# Designing a nanobody against a Tremellomycetes DUF952 domain-containing protein

The target is a DUF952 domain-containing protein from Tremellomycetes.

Target sequence, possibly a single domain: MSQSPEYVYKVFPSASVDSRIEGKANRGHRFYFPQPIPASHEFFLCENDLQDGFVHMSTAEQVPGVLNRYFGDVPSVSILRIDYGRLSAFKRVTWDQASNGEKYPHLHGFLEGESVDSFKEIEKGQNPTWDASLKTISDWLK

Starting nanobody, numbered sequentially along the chain: DVQLQASGGGSVQAGGSLRLSCVASQNIDTFNAMGWYRQVPGSQRERVALIALGLTLYAGSVEGRFTISRDNAKNSIYLQMNNLKPEDSAVYYCRAYVGREYWGQGTQVTVSS

Structure prediction before any mutation:
Amino acid sequence: MSQSPEYVYKVFPSASVDSRIEGKANRGHRFYFPQPIPASHEFFLCENDLQDGFVHMSTAEQVPGVLNRYFGDVPSVSILRIDYGRLSAFKRVTWDQASNGEKYPHLHGFLEGESVDSFKEIEKGQNPTWDASLKTISDWLK
Amino acid sequence: DVQLQASGGGSVQAGGSLRLSCVASQNIDTFNAMGWYRQVPGSQRERVALIALGLTLYAGSVEGRFTISRDNAKNSIYLQMNNLKPEDSAVYYCRAYVGREYWGQGTQVTVSS
């Protein structure tokens, strides 16, 4: 038996564009939300989220693999830390097996500000992987 | 274990209309996403229309001319294609995501000048 995690995580490239607005210029705005974040703030749908019909999320243990496999070509990412209890109280989250055998959390709806605990932005820098940058946030990524 | 059957392709003159159908082998109520893609030989498949997360989205090149719709009672989605152009000639594929992605066999659309 597994216990529900305290947090799940959503990774955005820092140059994210809302996939619902195809063909429109993003006025150069990077990932941004108001501070404090309104509870009703609705976050970006990444292309893979829209294409698959749910928001892809990760556990803390899954974040390094996700970054190194899928985000090697971007210079920086923003990572939302999401309170799983608040999220799952009112929204459907499933834990679905990927091709690597691990189960990943999938949100069947939109991610909103009321579920977000905090966020961090990290840069890859000159490193061949994200491992060095991940060390700078290891106490937060739990 | 999900089968998708696409149909409704054919040949039309520019400015004409066609309606594509895609019938799923299972109830589509719980599918995460369904949509239409197209491919010209020598190119990658491109997304034409999508129903996901309560949204209906279109490629810019077809917006205003094509309409995707869903009929859950018939386990089907449709693509109404109006004001067809020669550039719309392609093999059209139905795609669904439910646990993983599934593809139908294509249906050819040919638009002559």

Every structure and binding effect described here is a computed prediction, not a measurement.

## The binder loops around target residues 50 to 54

The first mutant carries the binder substitutions N32T, L50I and Y97W, and the result is a large predicted loss. In the starting design, binder N32 lies against target G53 and F54 and hydrogen bonds to target H108. Binder L50 meets the target's own L50, and binder Y97 rests on target D52 and F54. Threonine may miss the hydrogen bond, or tryptophan may be too bulky, but the mutant cannot be placed reliably enough to tell. The starting sequence remains the working design.

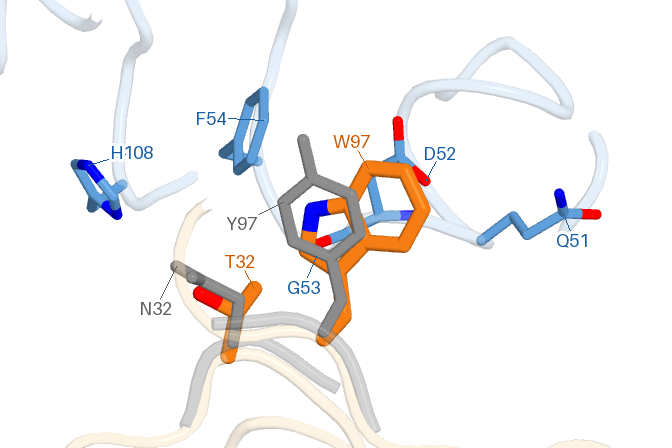
Y97W and N32T, laid onto the starting pose near target D52, F54 and H108, with old side chains gray, new ones orange and target residues blue. In every panel, a dashed line is a polar contact in that particular model; some don't hold up in repeat predictions, and the text doesn't count them.

With Y58L and R95K, computed binding goes down sharply. Binder Y58 has no persistent target contact, whereas R95 forms a salt bridge with target D52 and a hydrogen bond to the backbone of target Q51. Lysine keeps the charge but may be unable to serve both partners as arginine's broad guanidinium group does. No dependable pose emerges, and an indirect effect of Y58L is also possible.

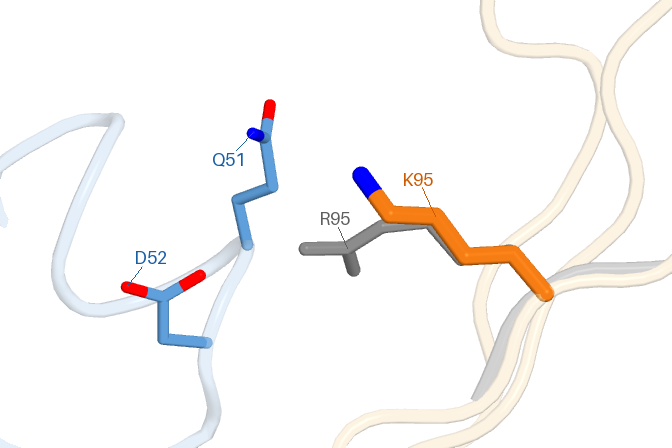
R95K, overlaid on the starting pose beside target Q51 and D52.

Combining D29S, L53F and L57V gives a predicted gain. Binder L53 touches target L45, G53, F54 and G109. Phenylalanine keeps these partners and also reaches target D49, L50, V55 and F110. Binder position 29 stays out of steady contact, and V57 meets target L50 as leucine does. The aromatic ring plausibly fills this largely nonpolar patch better, although the substitutions are not tested separately. All three enter the working design.

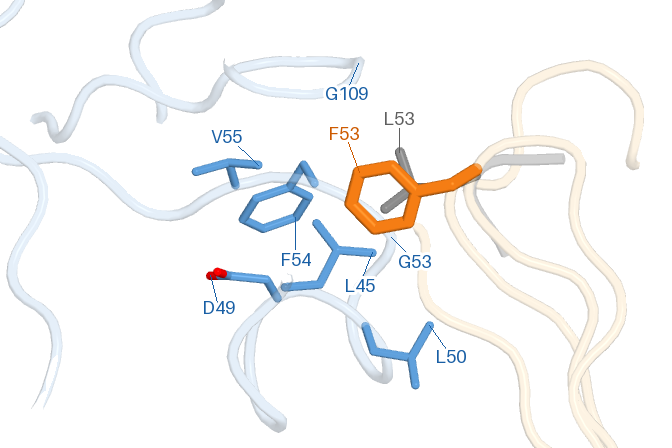
L53F among target L45, D49, L50, G53, F54, V55 and G109.

N32W, A33S and F53N together bring a large predicted loss. Asparagine at binder position 53 offers little nonpolar surface in place of the ring, and tryptophan at 32 replaces the small amide that bonds to target H108. Binder A33, which rests on target D52, changes more modestly. With no trustworthy pose, the loss cannot be assigned to any one of them.

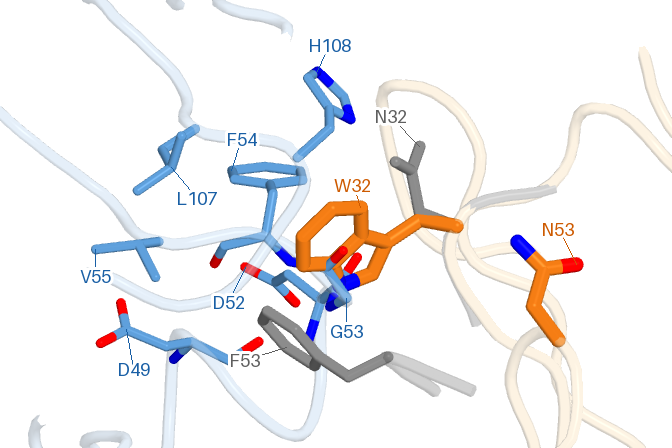
N32W and F53N, superimposed on the working design's pose near target G53, F54 and H108.

Pairing A33S with L50V makes computed binding go up. Where alanine rests against target D52, the serine hydroxyl hydrogen bonds to the backbone of target Q51. The shorter valine still touches target L50. Nearby, binder Y37 gains packing against target Q51 and V57 against target R20, while F53 loses touch with target L50. The added hydrogen bond and a small resettling of the interface may both contribute. Both substitutions are carried forward, which shows that A33S is tolerable despite its presence in the previous mutant.

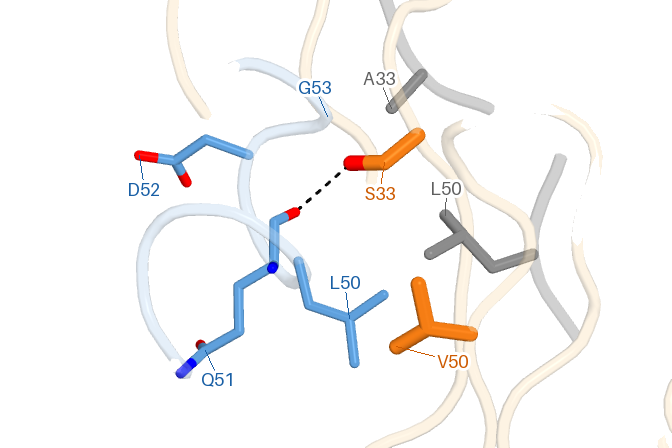
A33S and L50V beside target L50, Q51, D52 and G53.

## The CDR2 edge near target R20

The mutant with M34I and V57L shows a large predicted loss. Binder residue 34 makes no steady target contact in either form, and L57 touches target R20 and L50 just as valine does. Elsewhere, binder S33 gains contact with target D52, but V50 parts from target L50. The longer leucine may displace its neighbour, or I34 may alter the support beneath CDR1. The contacts alone do not explain so large an effect.

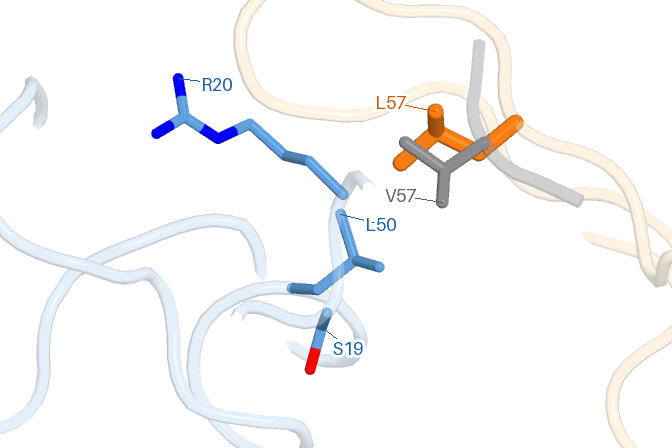
V57L next to target S19, R20 and L50.

## The surface around target G53, F54 and H108

Computed binding falls steeply with N32K and A52I. Lysine puts a long, charged chain where binder N32 bonds to target H108. Binder A52 only grazes target L50 and G53, but light contact need not mean there is room for a branched isoleucine. Both explanations are tentative because the mutant's placement is uncertain.

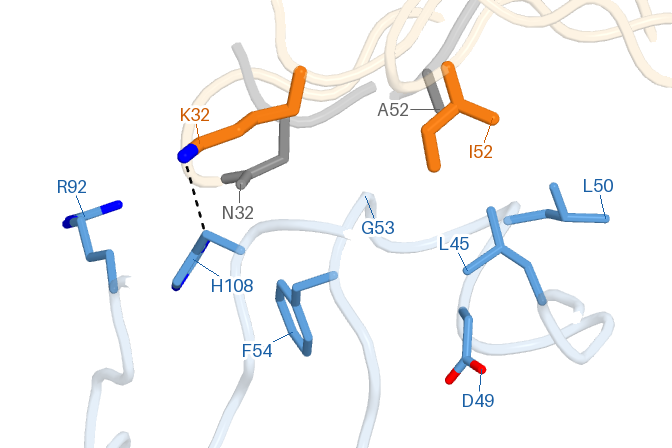
N32K and A52I with target L50, G53, F54, R92 and H108.

F53H with Y97F produces a large predicted loss. Both positions stay aromatic, yet no reliable complex is modelled. Histidine is smaller and more polar than phenylalanine, so it probably suits target L45, V55 and F110 less well. Phenylalanine at binder position 97 removes the hydroxyl from a ring that lies against target D52 and F54, which may also matter.

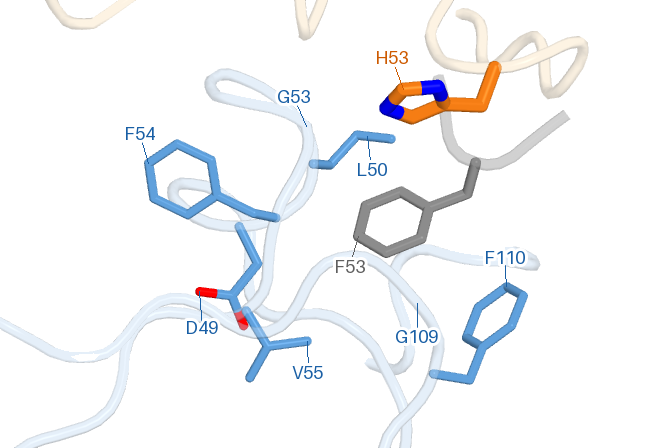
F53H amid target D49, L50, G53, F54, V55, G109 and F110.

For N32Y, F53K and Y97H, computed binding goes far down. Lysine brings a charge to the nonpolar patch that binder F53 occupies. Tyrosine enlarges the residue facing target H108, and histidine shrinks the ring over target F54. Any of these could disturb the fit, and the new contacts cannot be established.

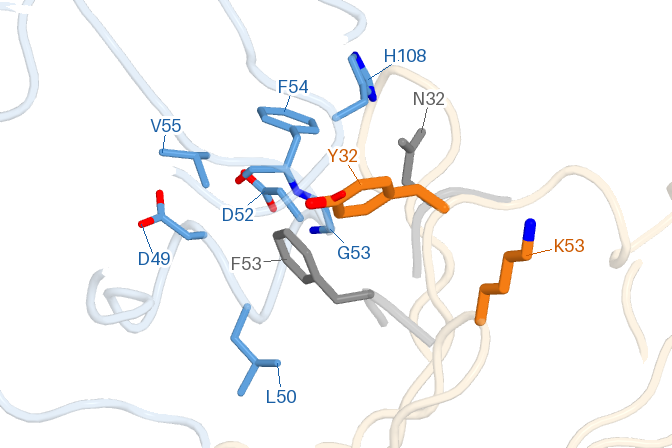
F53K and N32Y, mapped onto the working design's pose near target D49, F54, V55 and H108.

The pair F53V and Y97E leads to a large predicted loss. Valine is probably too short to span the target patch from L45 to F110. Glutamate removes an aromatic surface and puts a negative charge near target D52, where repulsion is expected. This reasoning rests on the old contacts, since the mutant finds no convincing pose.

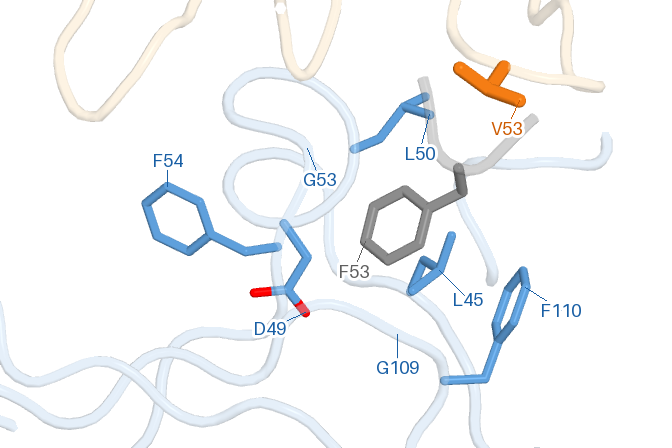
F53V, placed on the working design's pose among target L45, F54, G109 and F110.

## Contacts with target R20, Q51 and D52

When L55I and V57I are introduced, computed binding drops a long way. Both binder positions keep their partners, target R20 for residue 55 and target R20 and L50 for residue 57. However, binder V50 loses contact with target L50, as it does in the mutant containing V57L. The recurrence suggests that extra bulk at 57 interferes with neighbouring packing, though each case includes a second substitution.

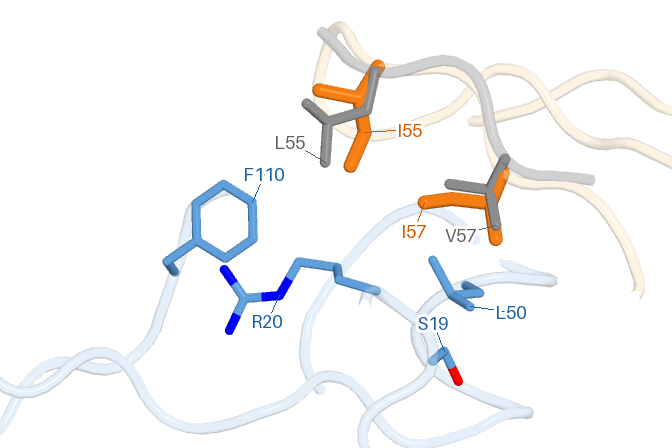
V57I and L55I near target S19, R20, L50 and F110.

A59Y, R95H and Y97F amount to a large predicted loss. Binder H95 only brushes target Q51, without arginine's backbone hydrogen bond or its salt bridge to target D52. F97 retains tyrosine's packing partners, and Y59 skims target S19, E22, E47 and L50, where alanine has no steady contact.

The surroundings also rearrange. Binder F53, L55 and E101 gain contacts with target L50, F110 and Q51, respectively, while binder Y37 loses packing against target Q51, and binder R47 and V50 against target L50. The likeliest reading is that the scattered additions cannot replace the polar interactions of R95.

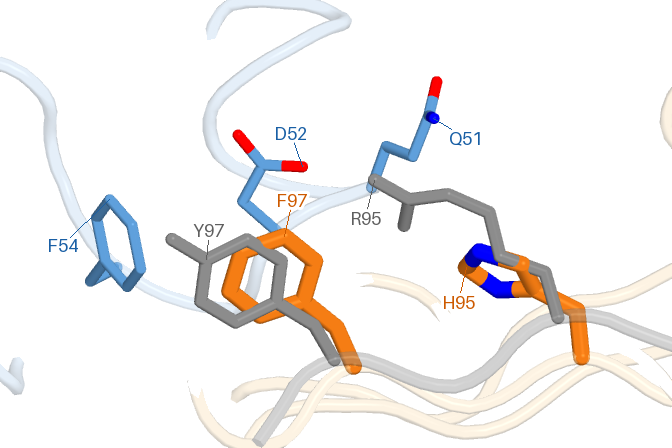
Y97F and R95H facing target Q51, D52 and F54.

With L55G, V57G and R95Y, computed binding goes down heavily. The glycines remove the side chains that cover target R20 and L50 and may loosen CDR2. Tyrosine cannot form a salt bridge with target D52. The mutant has no well-defined position on the target, which would be consistent with weakening both regions at once.

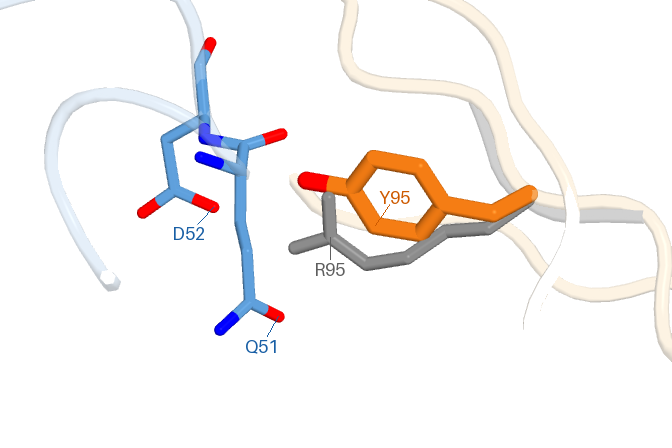
R95Y, laid over the working design's pose beside target Q51 and D52.

## CDR1 and its neighbours along target Q51 to F54

Substituting N32D, S33E and Y97K results in a large predicted loss. The hydrogen bonds from binder N32 to target H108 and from S33 to the target Q51 backbone lie near acidic target D52. Carboxylates here may be repelled, and glutamate cannot ordinarily donate a hydrogen bond as serine does. Lysine at 97 might complement target D52, but it gives up the ring against target F54. The pose is too uncertain to confirm these ideas.

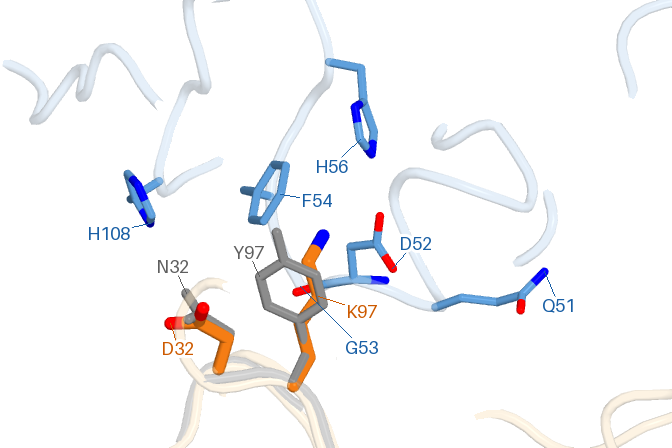
N32D and Y97K, overlaid on the working design's pose near target D52, F54 and H108.

N32R, S33T and V50Q send computed binding sharply down. Arginine is much longer than the asparagine facing target H108. Threonine adds a methyl group beside the hydroxyl that bonds to target Q51, and glutamine presents a polar amide to target L50. Crowding or mismatched polarity could be responsible, but there is no credible pose to distinguish them.

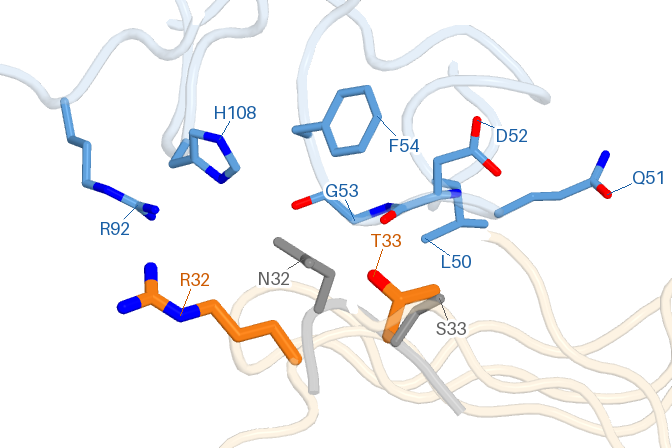
N32R and S33T, superimposed on the working design's pose near target Q51, F54, R92 and H108.

## CDR2 against target L45, L50 and F110

The mutant with V50T and F53L gives a predicted loss. Threonine resembles valine in shape and still touches target L50, although it is more polar. Leucine at 53 keeps target L45, G53 and F110 but gives up D49, F54, V55 and G109, while binder L55 picks up target F110. The reduced coverage fits the earlier gain in the mutant containing L53F, though T50 may share the cost. Neither substitution is kept.

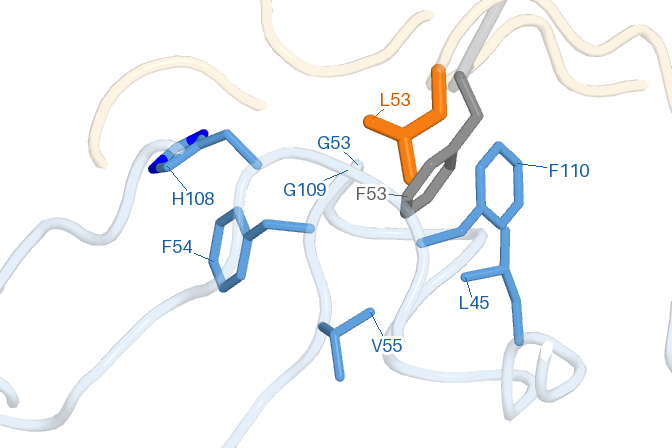
F53L with target L45, G53, F54, V55, H108, G109 and F110.

## The interface as a whole

The best design overall carries D29S, A33S, L50V, L53F and L57V. It shows a large predicted gain over the start, and its interface is modelled with moderate confidence.

Final sequence: DVQLQASGGGSVQAGGSLRLSCVASQNISTFNSMGWYRQVPGSQRERVAVIAFGLTVYAGSVEGRFTISRDNAKNSIYLQMNNLKPEDSAVYYCRAYVGREYWGQGTQVTVSS

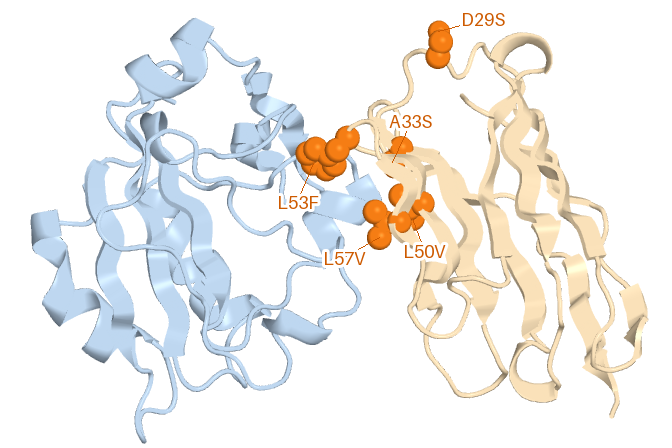
The final complex, with the target pale blue, the binder pale orange and side chains that differ from the start as orange spheres.

The predictions favor a nonpolar CDR2 surface supported by specific polar contacts. At binder position 53 they favor phenylalanine, whose ring covers the target patch around L45, F54, V55 and F110. Compact valines at 50 and 57 suit target L50, and leucine at 55 lies against target R20. Binder S29 has no evident role in contact.

On the polar side, they favor binder N32 for target H108, a small hydrogen bond donor at 33 for the target Q51 backbone, and R95 for that backbone and target D52. Binder Y97 supplies a ring against target D52 and F54. Two framework residues, never varied, complete the interface: Y37 bonds to target Q51, and R47 engages target E47 and the S19 backbone.

Because every mutant combines substitutions, the cautions about single positions are inferences. The predictions weigh against smaller or polar residues at 53, extra bulk at 52 or 57, acidic residues at 32 and 33, and replacing N32, R95 or Y97, even with chemically similar side chains.